Client: My target is a bacterial Hpt domain-containing protein from Pseudomonadota. The site is a helical surface with an adjoining loop.

Target sequence: MTREVIALFRTDAVLRLDAIGEAIRSDDAQALSWASHALVGAAGNVGAVAMQSVGMALETHAKTGVVPVNATQQLERLRGYWEKTRAVLDNWL

Starting nanobody: QVQLQESGGGLVQAGGSLRLSCAVSGISVSSLIMYWYRQAPGKQRELVAIILRSGITFYADSAKGRFTISRDNTKNTVYLQMDNLKPEDTAVYYCNAKRGSSSYWGQGTQVTVSS

Predicted complex (target, then binder):
């Protein structure tokens, strides 16, 4: 994992988490699916497995056409995993 | 009443560019999530790009790096800039808007890319 990949993930993670939040607040399953997909891809590039797993569950559920009733809770889990992931990645920079 | 009208389609050679417009009336475009879809003959309609109310954008893999969705709140219009066009981009392009449970569609604009 290169320093450039880590730096890109750090800048993109906040953006992608905010997009997930907007999709949930808007009750927009299509936007949630695409925002979750983008997070899953970014998390996979840096080996953030816990973030990837929660993002995949959100994406899969959103593809059925509904925002999950627990979506806000799942976003809180993603933000917590982001904080832990950021701390680990900061040690590599 | 809310209306969406696409324009800017046409015939273009491969490698060329077009800019599509979606003029919105009856509601502020800033209150909407806006989408571009396309449908080629005999195929299912597919999502191409999204712009969220915050301005965050997403693209289909087939569009990344070539298409750009944008919004001009003063003109109440959403755009799709299409660069490096390919024959497989030939389709009717539709803008779509959502606000809560409400969804609005335009009539579409034809894009034809010749080889």

How do they meet?

Consultant: The structures and outcomes here all come from a structure prediction model, so real binding may differ. Numbering is sequential along each chain, without an antibody scheme.

The binder's CDR1 residues Ile33 and Tyr35 meet Asp28 in the target's loop. In CDR2, Leu52, Arg53 and Ser54 surround target Glu22, while Ile56 rests on target Leu15 and Ala19. Binder Leu47, Ile50 and Phe58 cover target Trp34. Each round's binder substitutions are compared with the current lead, initially this design.

Client: What does Arg53 to Val, in CDR2, do?

Consultant: Predicted stability is about the same, so the starting design stays. Arginine forms a salt bridge with target Glu22 and a hydrogen bond with target Ser26. Valine loses both, but keeps the backbone hydrogen bond to Glu22 and rests against that residue, suggesting the charge is dispensable.

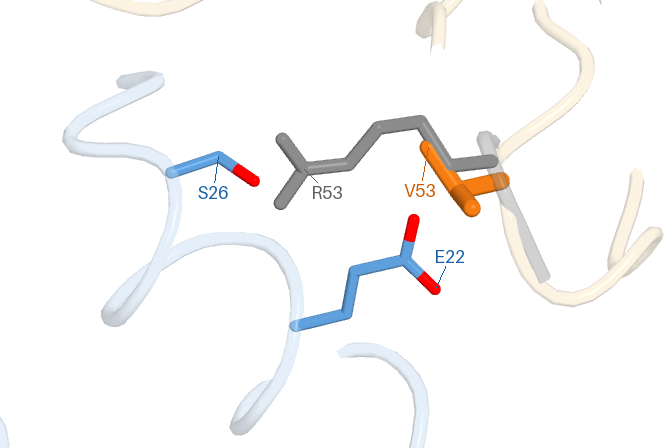
Arg53 to Val beside target Glu22 and Ser26, with the old side chain gray, the new one orange and target residues blue. Dashes in these pictures mark polar contacts in a single prediction; the text counts only contacts that most of the models share.

Client: And Ile33 to Asn in CDR1, with Arg99 to Tyr in CDR3?

Consultant: The pair is predicted to destabilize the complex and is dropped. Ile33 lies against target Asp28, while Arg99 has no consistent partner. The variant cannot be placed reliably, so its contacts offer no explanation.

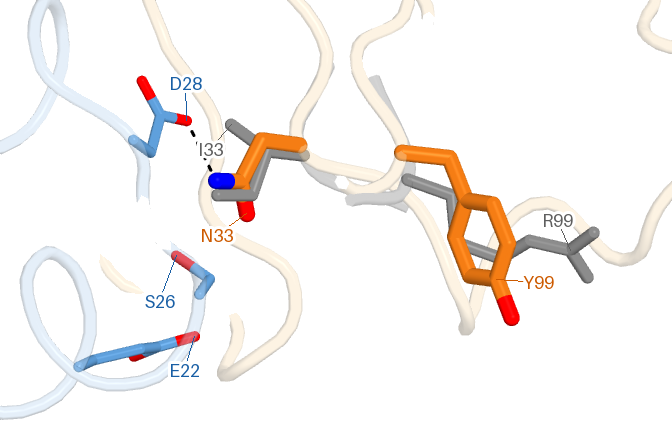
Ile33 to Asn and Arg99 to Tyr, with target Glu22, Ser26 and Asp28.

Client: What about Leu52 to Arg and Arg53 to Pro, both in CDR2?

Consultant: Strong destabilization is predicted, and neither is kept. Leu52 normally covers target Ala19 and Glu22, with Arg53 bonding to Glu22 and Ser26; the variant has no dependable arrangement. Arginine may suit the leucine's niche poorly, and proline lacks a backbone hydrogen to donate, so either could contribute.

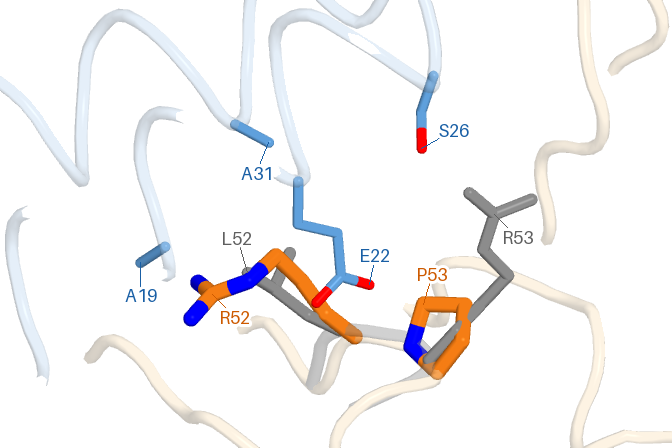
Leu52 to Arg and Arg53 to Pro, overlaid on the earlier pose, with target Ala19, Glu22, Ser26 and Ala31.

Client: How about Tyr35 to Lys in CDR1, with Arg99 to Tyr and Ser102 to Ala in CDR3?

Consultant: Together they are predicted to stabilize the complex greatly, and all three enter the current lead. Tyr35 hydrogen-bonds to target Asp28 and leans on Gln30; lysine instead forms a salt bridge with Asp28. Binder Lys98 also settles against that aspartate. Positions 99 and 102 make no lasting contact before or after, so charge pairing is the plausible reason, though it is not isolated.

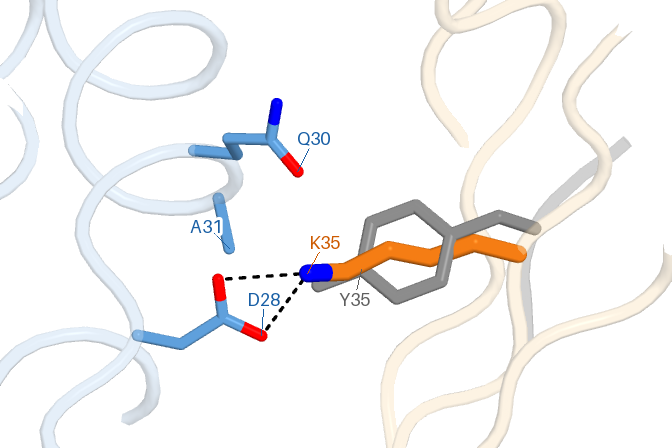
Tyr35 to Lys, with target Asp28, Gln30 and Ala31.

Client: Suppose we take Lys35 to Tyr, with Phe58 to Asp in CDR2?

Consultant: That is predicted to destabilize the complex severely, so the current lead stands. The variant's placement is uncertain. It removes both the lysine paired with target Asp28 and a ring covering target Arg16, Ala19, Trp34, Ala35 and Ala38. Aspartate probably suits that largely nonpolar patch badly.

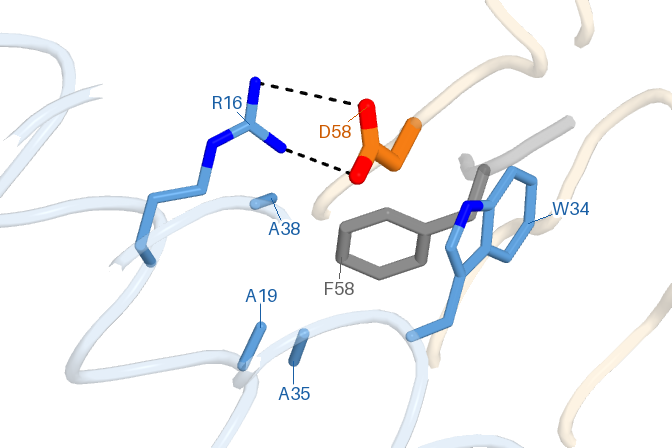
Phe58 to Asp, with target Arg16, Ala19, Trp34, Ala35 and Ala38.

Client: What happens with Ser28 to Ala in CDR1?

Consultant: Predicted stability hardly moves, and serine stays. Neither side chain consistently reaches the target.

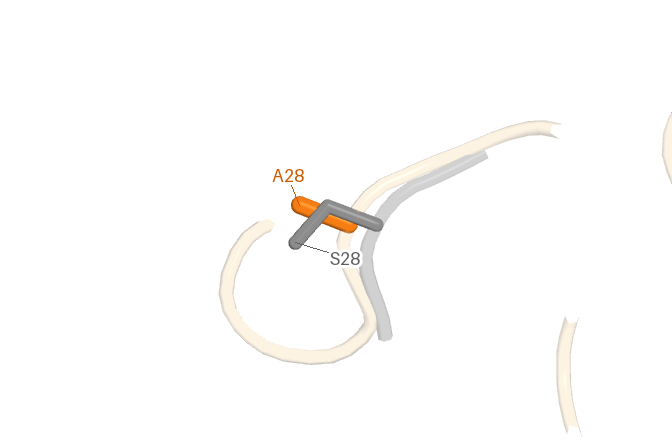
Ser28 to Ala, with no target residue near enough to draw.

Client: And Ile33 to Asn together with Arg53 to Val?

Consultant: This combination is predicted to stabilize the complex and becomes the current lead. Where isoleucine only rests on target Asp28, asparagine hydrogen-bonds to both Ser26 and Asp28. Valine keeps the backbone bond to target Glu22, giving up arginine's salt bridge and Ser26 bond but also removing a positive charge near target Arg25. Binder Tyr37 loses a hydrogen bond to target Gln30.

Better polar matching and less repulsion may outweigh those losses. Both substitutions appear in earlier rounds without benefit, so their surroundings seem to matter.

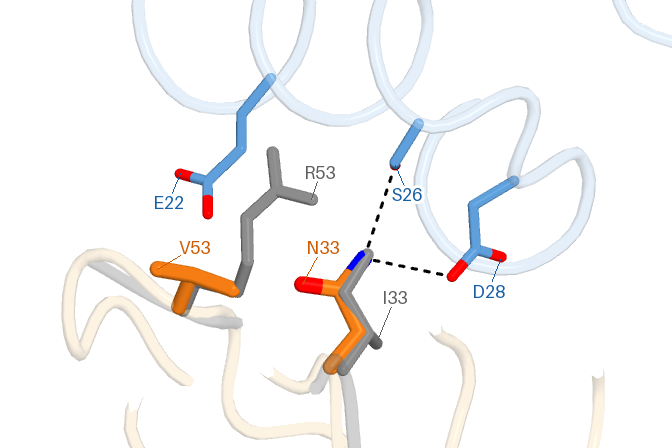
Ile33 to Asn and Arg53 to Val, with target Glu22, Ser26 and Asp28.

Client: What does Ser28 to Ala do on this background?

Consultant: Again the complex is predicted to be about as stable, and the substitution is left out. The position still has no regular partner, though binder Ile56 picks up contact with target Leu15.

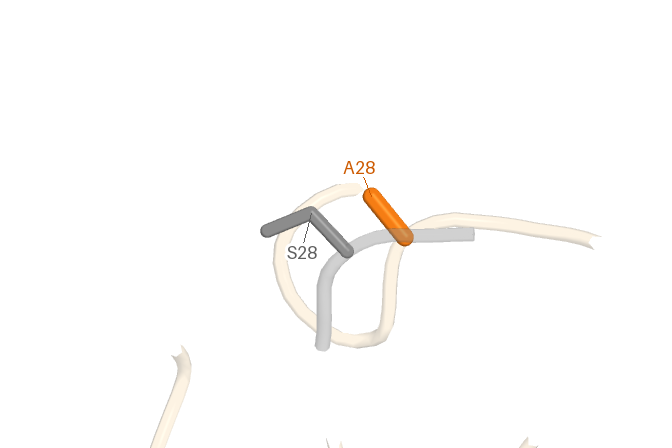
Ser28 to Ala, with no target residue within drawing distance.

Client: How does Leu32 to Phe, in CDR1, fare?

Consultant: It is predicted to stabilize the complex and joins the current lead. Neither residue holds a contact with the target, but in CDR3, Tyr99 now lies against target Ser26, and Gly100 forms a backbone-to-backbone hydrogen bond with it. The larger ring may act indirectly by positioning CDR3.

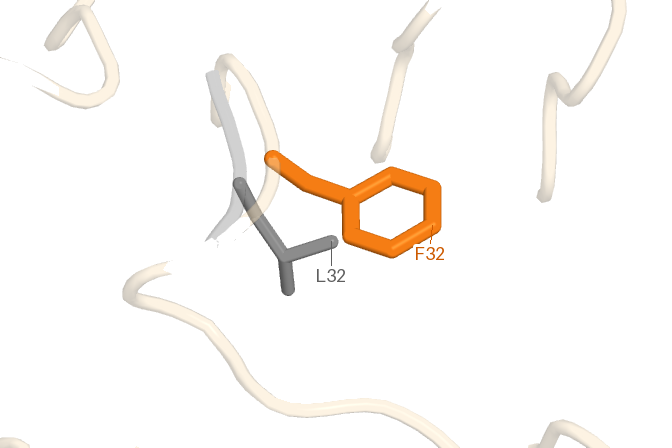
Leu32 to Phe, with no target residue close enough to show.

Client: What about Lys35 to Arg, with Leu52 to Gly and Ser54 to Arg in CDR2?

Consultant: A large destabilization is predicted, and the set is discarded. Arg35 preserves the salt bridge to target Asp28, but glycine loses nearly all of leucine's contact with target Ala19 and Glu22. Arg54 trades serine's side-chain bond to Glu22 for a salt bridge with target Asp18, and approaches the positive target Arg25. Lost packing and repulsion could both contribute.

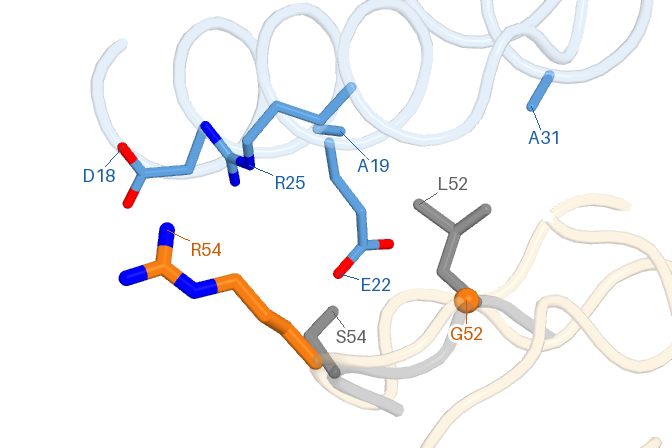
Ser54 to Arg and Leu52 to Gly, with target Asp18, Ala19, Glu22 and Arg25.

Client: And Asn33 to Ser, Lys35 to Glu and Tyr99 to Gly?

Consultant: These are predicted to destabilize the complex sharply, so none is kept. Glutamate puts a negative charge beside target Asp28, probably turning attraction into repulsion. The shorter Ser33 loses the hydrogen bonds to target Ser26 and Asp28. Gly99 only grazes Ser26, and binder Gly100 loses its bond there.

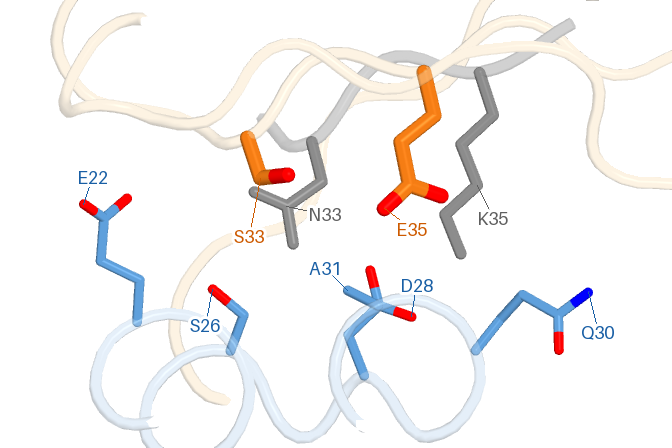
Asn33 to Ser and Lys35 to Glu, with target Ser26, Asp28 and Gln30.

Client: What comes of Leu52 to Trp with Phe58 to Tyr?

Consultant: The prediction is a strongly destabilized complex, and the current lead remains. Trp52 retains contact with target Ala19 and Glu22 and adds Ala31. Tyr58 stays on target Trp34 but leaves Ala19 and Ala35 for Ala38 and a hydrogen bond with Arg16. The contacts alone do not explain the setback; extra bulk may shift the fit.

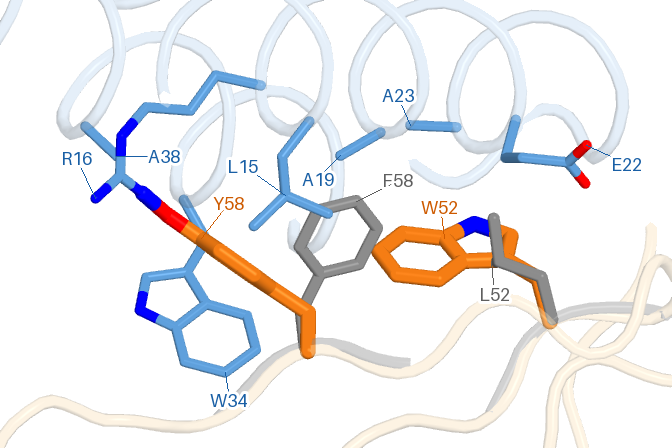
Phe58 to Tyr and Leu52 to Trp, with the old binder overlaid on the new pose, beside target Arg16, Ala19, Glu22 and Trp34.

Client: What about Tyr99 to Ile alone?

Consultant: It is predicted to destabilize the complex, so tyrosine stays. Isoleucine fails to hold the contact with target Ser26, and binder Gly100's backbone bond disappears too. The ring probably helps seat this stretch of CDR3.

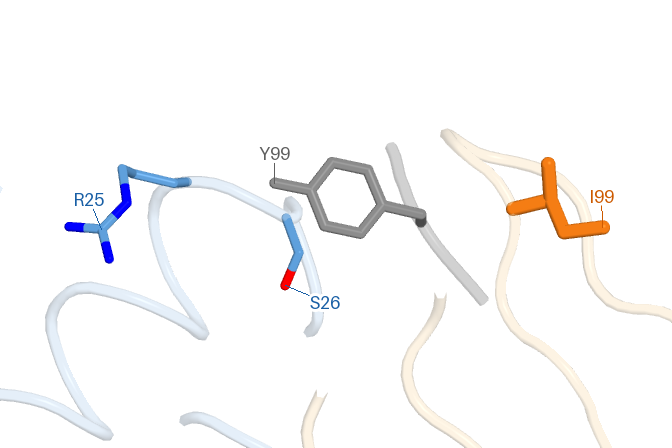
Tyr99 to Ile, with target Arg25 and Ser26.

Client: And Ser54 to Asp?

Consultant: Destabilization is predicted, and serine is retained. Serine bonds to target Glu22 through both backbone and side chain, whereas aspartate merely brushes target Asp18 and Glu22. An acid seems a poor replacement for a hydrogen-bond donor here, even though binder Tyr99 gains a bond to Glu22.

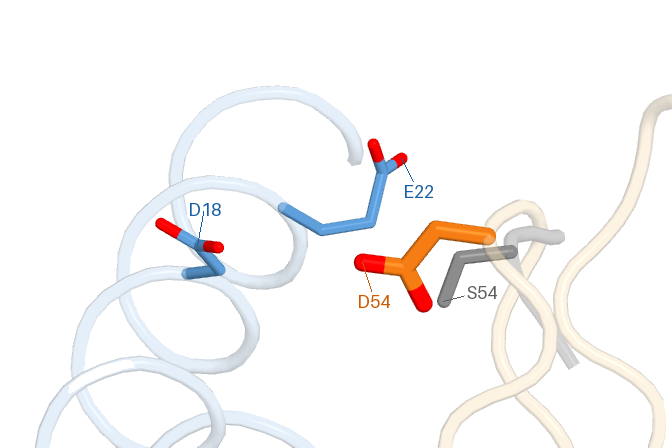
Ser54 to Asp, with target Asp18 and Glu22.

Client: How do Ser54 to Glu, Phe58 to Tyr and Tyr59 to Ala, all in CDR2, work out?

Consultant: They are predicted to destabilize the complex greatly and are set aside. Glu54 loses serine's bonds and brings like charge to target Glu22. Binder Leu52 slips off Glu22, although Val53 and Tyr99 gain contact with it. Tyr58 keeps phenylalanine's partners and adds target Ala38, while position 59 skims target Trp34 either way. Repulsion is a likely cause, but the effects are not separated.

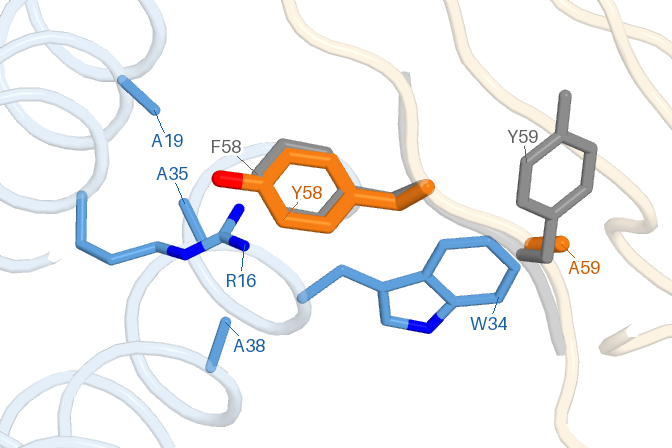
Phe58 to Tyr and Tyr59 to Ala, with target Ala19, Trp34, Ala35 and Ala38.

Client: What of Ile50 to Thr and Leu52 to Ile, in the same loop?

Consultant: The pair is predicted to destabilize the complex and is not adopted. Thr50 keeps target Trp34 but loses Ala31. Ile52 has the same partners as leucine, yet binder Ser54 loses both bonds to target Glu22, while Val53 and Tyr99 gain contact there. Altered side-chain shape may nudge the loop out of position.

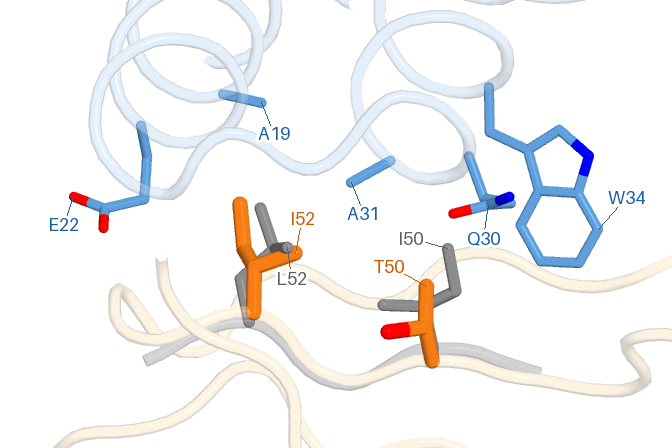
Leu52 to Ile and Ile50 to Thr, with target Ala19, Glu22, Ala31 and Trp34.

Client: And Asn33 to His, Leu52 to Ser and Gly100 to Asp?

Consultant: Severe destabilization is predicted, and none carries forward. The original residues supply hydrogen bonds to target Ser26 and Asp28 and packing against Ala19 and Glu22. With no trustworthy placement for the variant, it is unclear which substitution matters most.

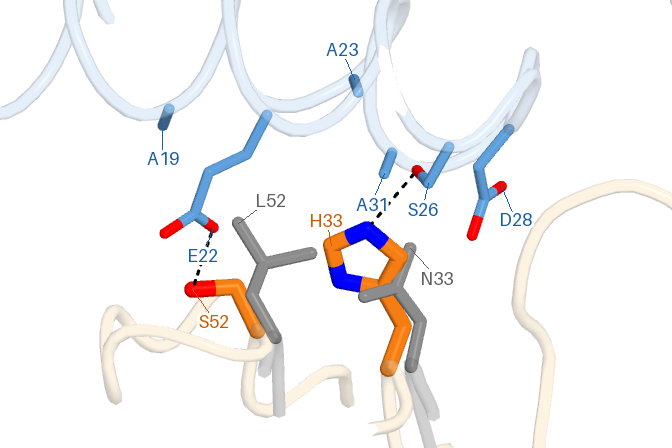
Asn33 to His and Leu52 to Ser, with target Ala19, Glu22, Ser26 and Asp28.

Client: What about Ser54 to Ala and Ile56 to Trp in CDR2, with Lys98 to Leu in CDR3?

Consultant: This set is predicted to destabilize the complex, leaving the current lead in place. Ala54 keeps only the backbone bond to target Glu22. Trp56 still covers target Leu15 and Ala19, and Leu98 still meets target Asp28, though without a positive charge. The missing hydroxyl is one plausible cause, but bulk or lost charge may matter too.

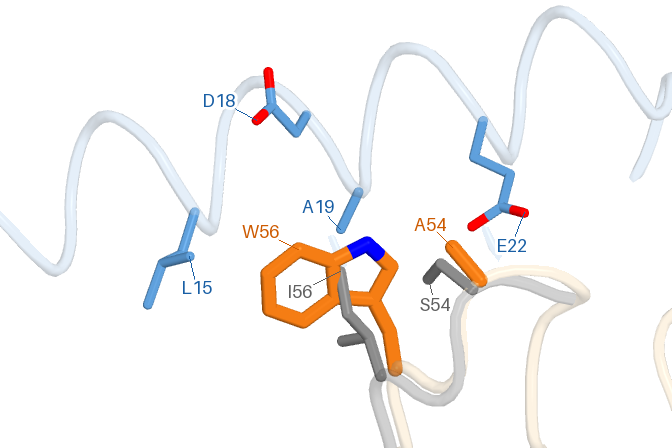
Ile56 to Trp and Ser54 to Ala, with target Leu15, Asp18, Ala19 and Glu22.

Client: Which design is best overall?

Consultant: The one combining Leu32 to Phe, Ile33 to Asn, Tyr35 to Lys, Arg53 to Val, Arg99 to Tyr and Ser102 to Ala. It is predicted to form a far more stable complex than the starting design, with a confidently modelled interface.

Its sequence: QVQLQESGGGLVQAGGSLRLSCAVSGISVSSFNMKWYRQAPGKQRELVAIILVSGITFYADSAKGRFTISRDNTKNTVYLQMDNLKPEDTAVYYCNAKYGSASYWGQGTQVTVSS

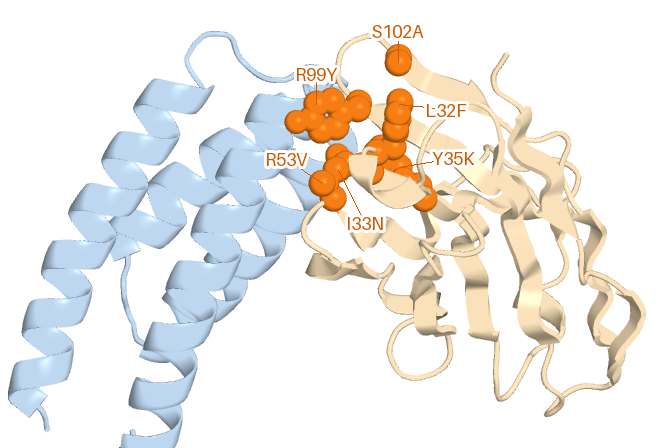
The whole final complex, with the target pale blue, the binder pale orange and side chains that differ from the start as orange spheres.

Client: So what does this target want from a binder?

Consultant: Around target Ser26 and Asp28, the predictions favor polar complementarity: a positive Lys35 and a hydrogen-bonding Asn33. They also favor an aromatic Tyr99 and the Gly100 backbone against Ser26, apparently supported by Phe32.

At target Glu22, they favor a small donor like Ser54 and backbone bonds from positions 53 and 54, with no charge needed at 53. Across target Ala19, Ala31 and Trp34, they favor fitted hydrophobic side chains in Ile50, Leu52 and Phe58, flanked by Leu47 and Ile56.

They disfavor acids at binder positions 35, 54 and 58, and every variant replacing Leu52, although most of that evidence comes from combined substitutions.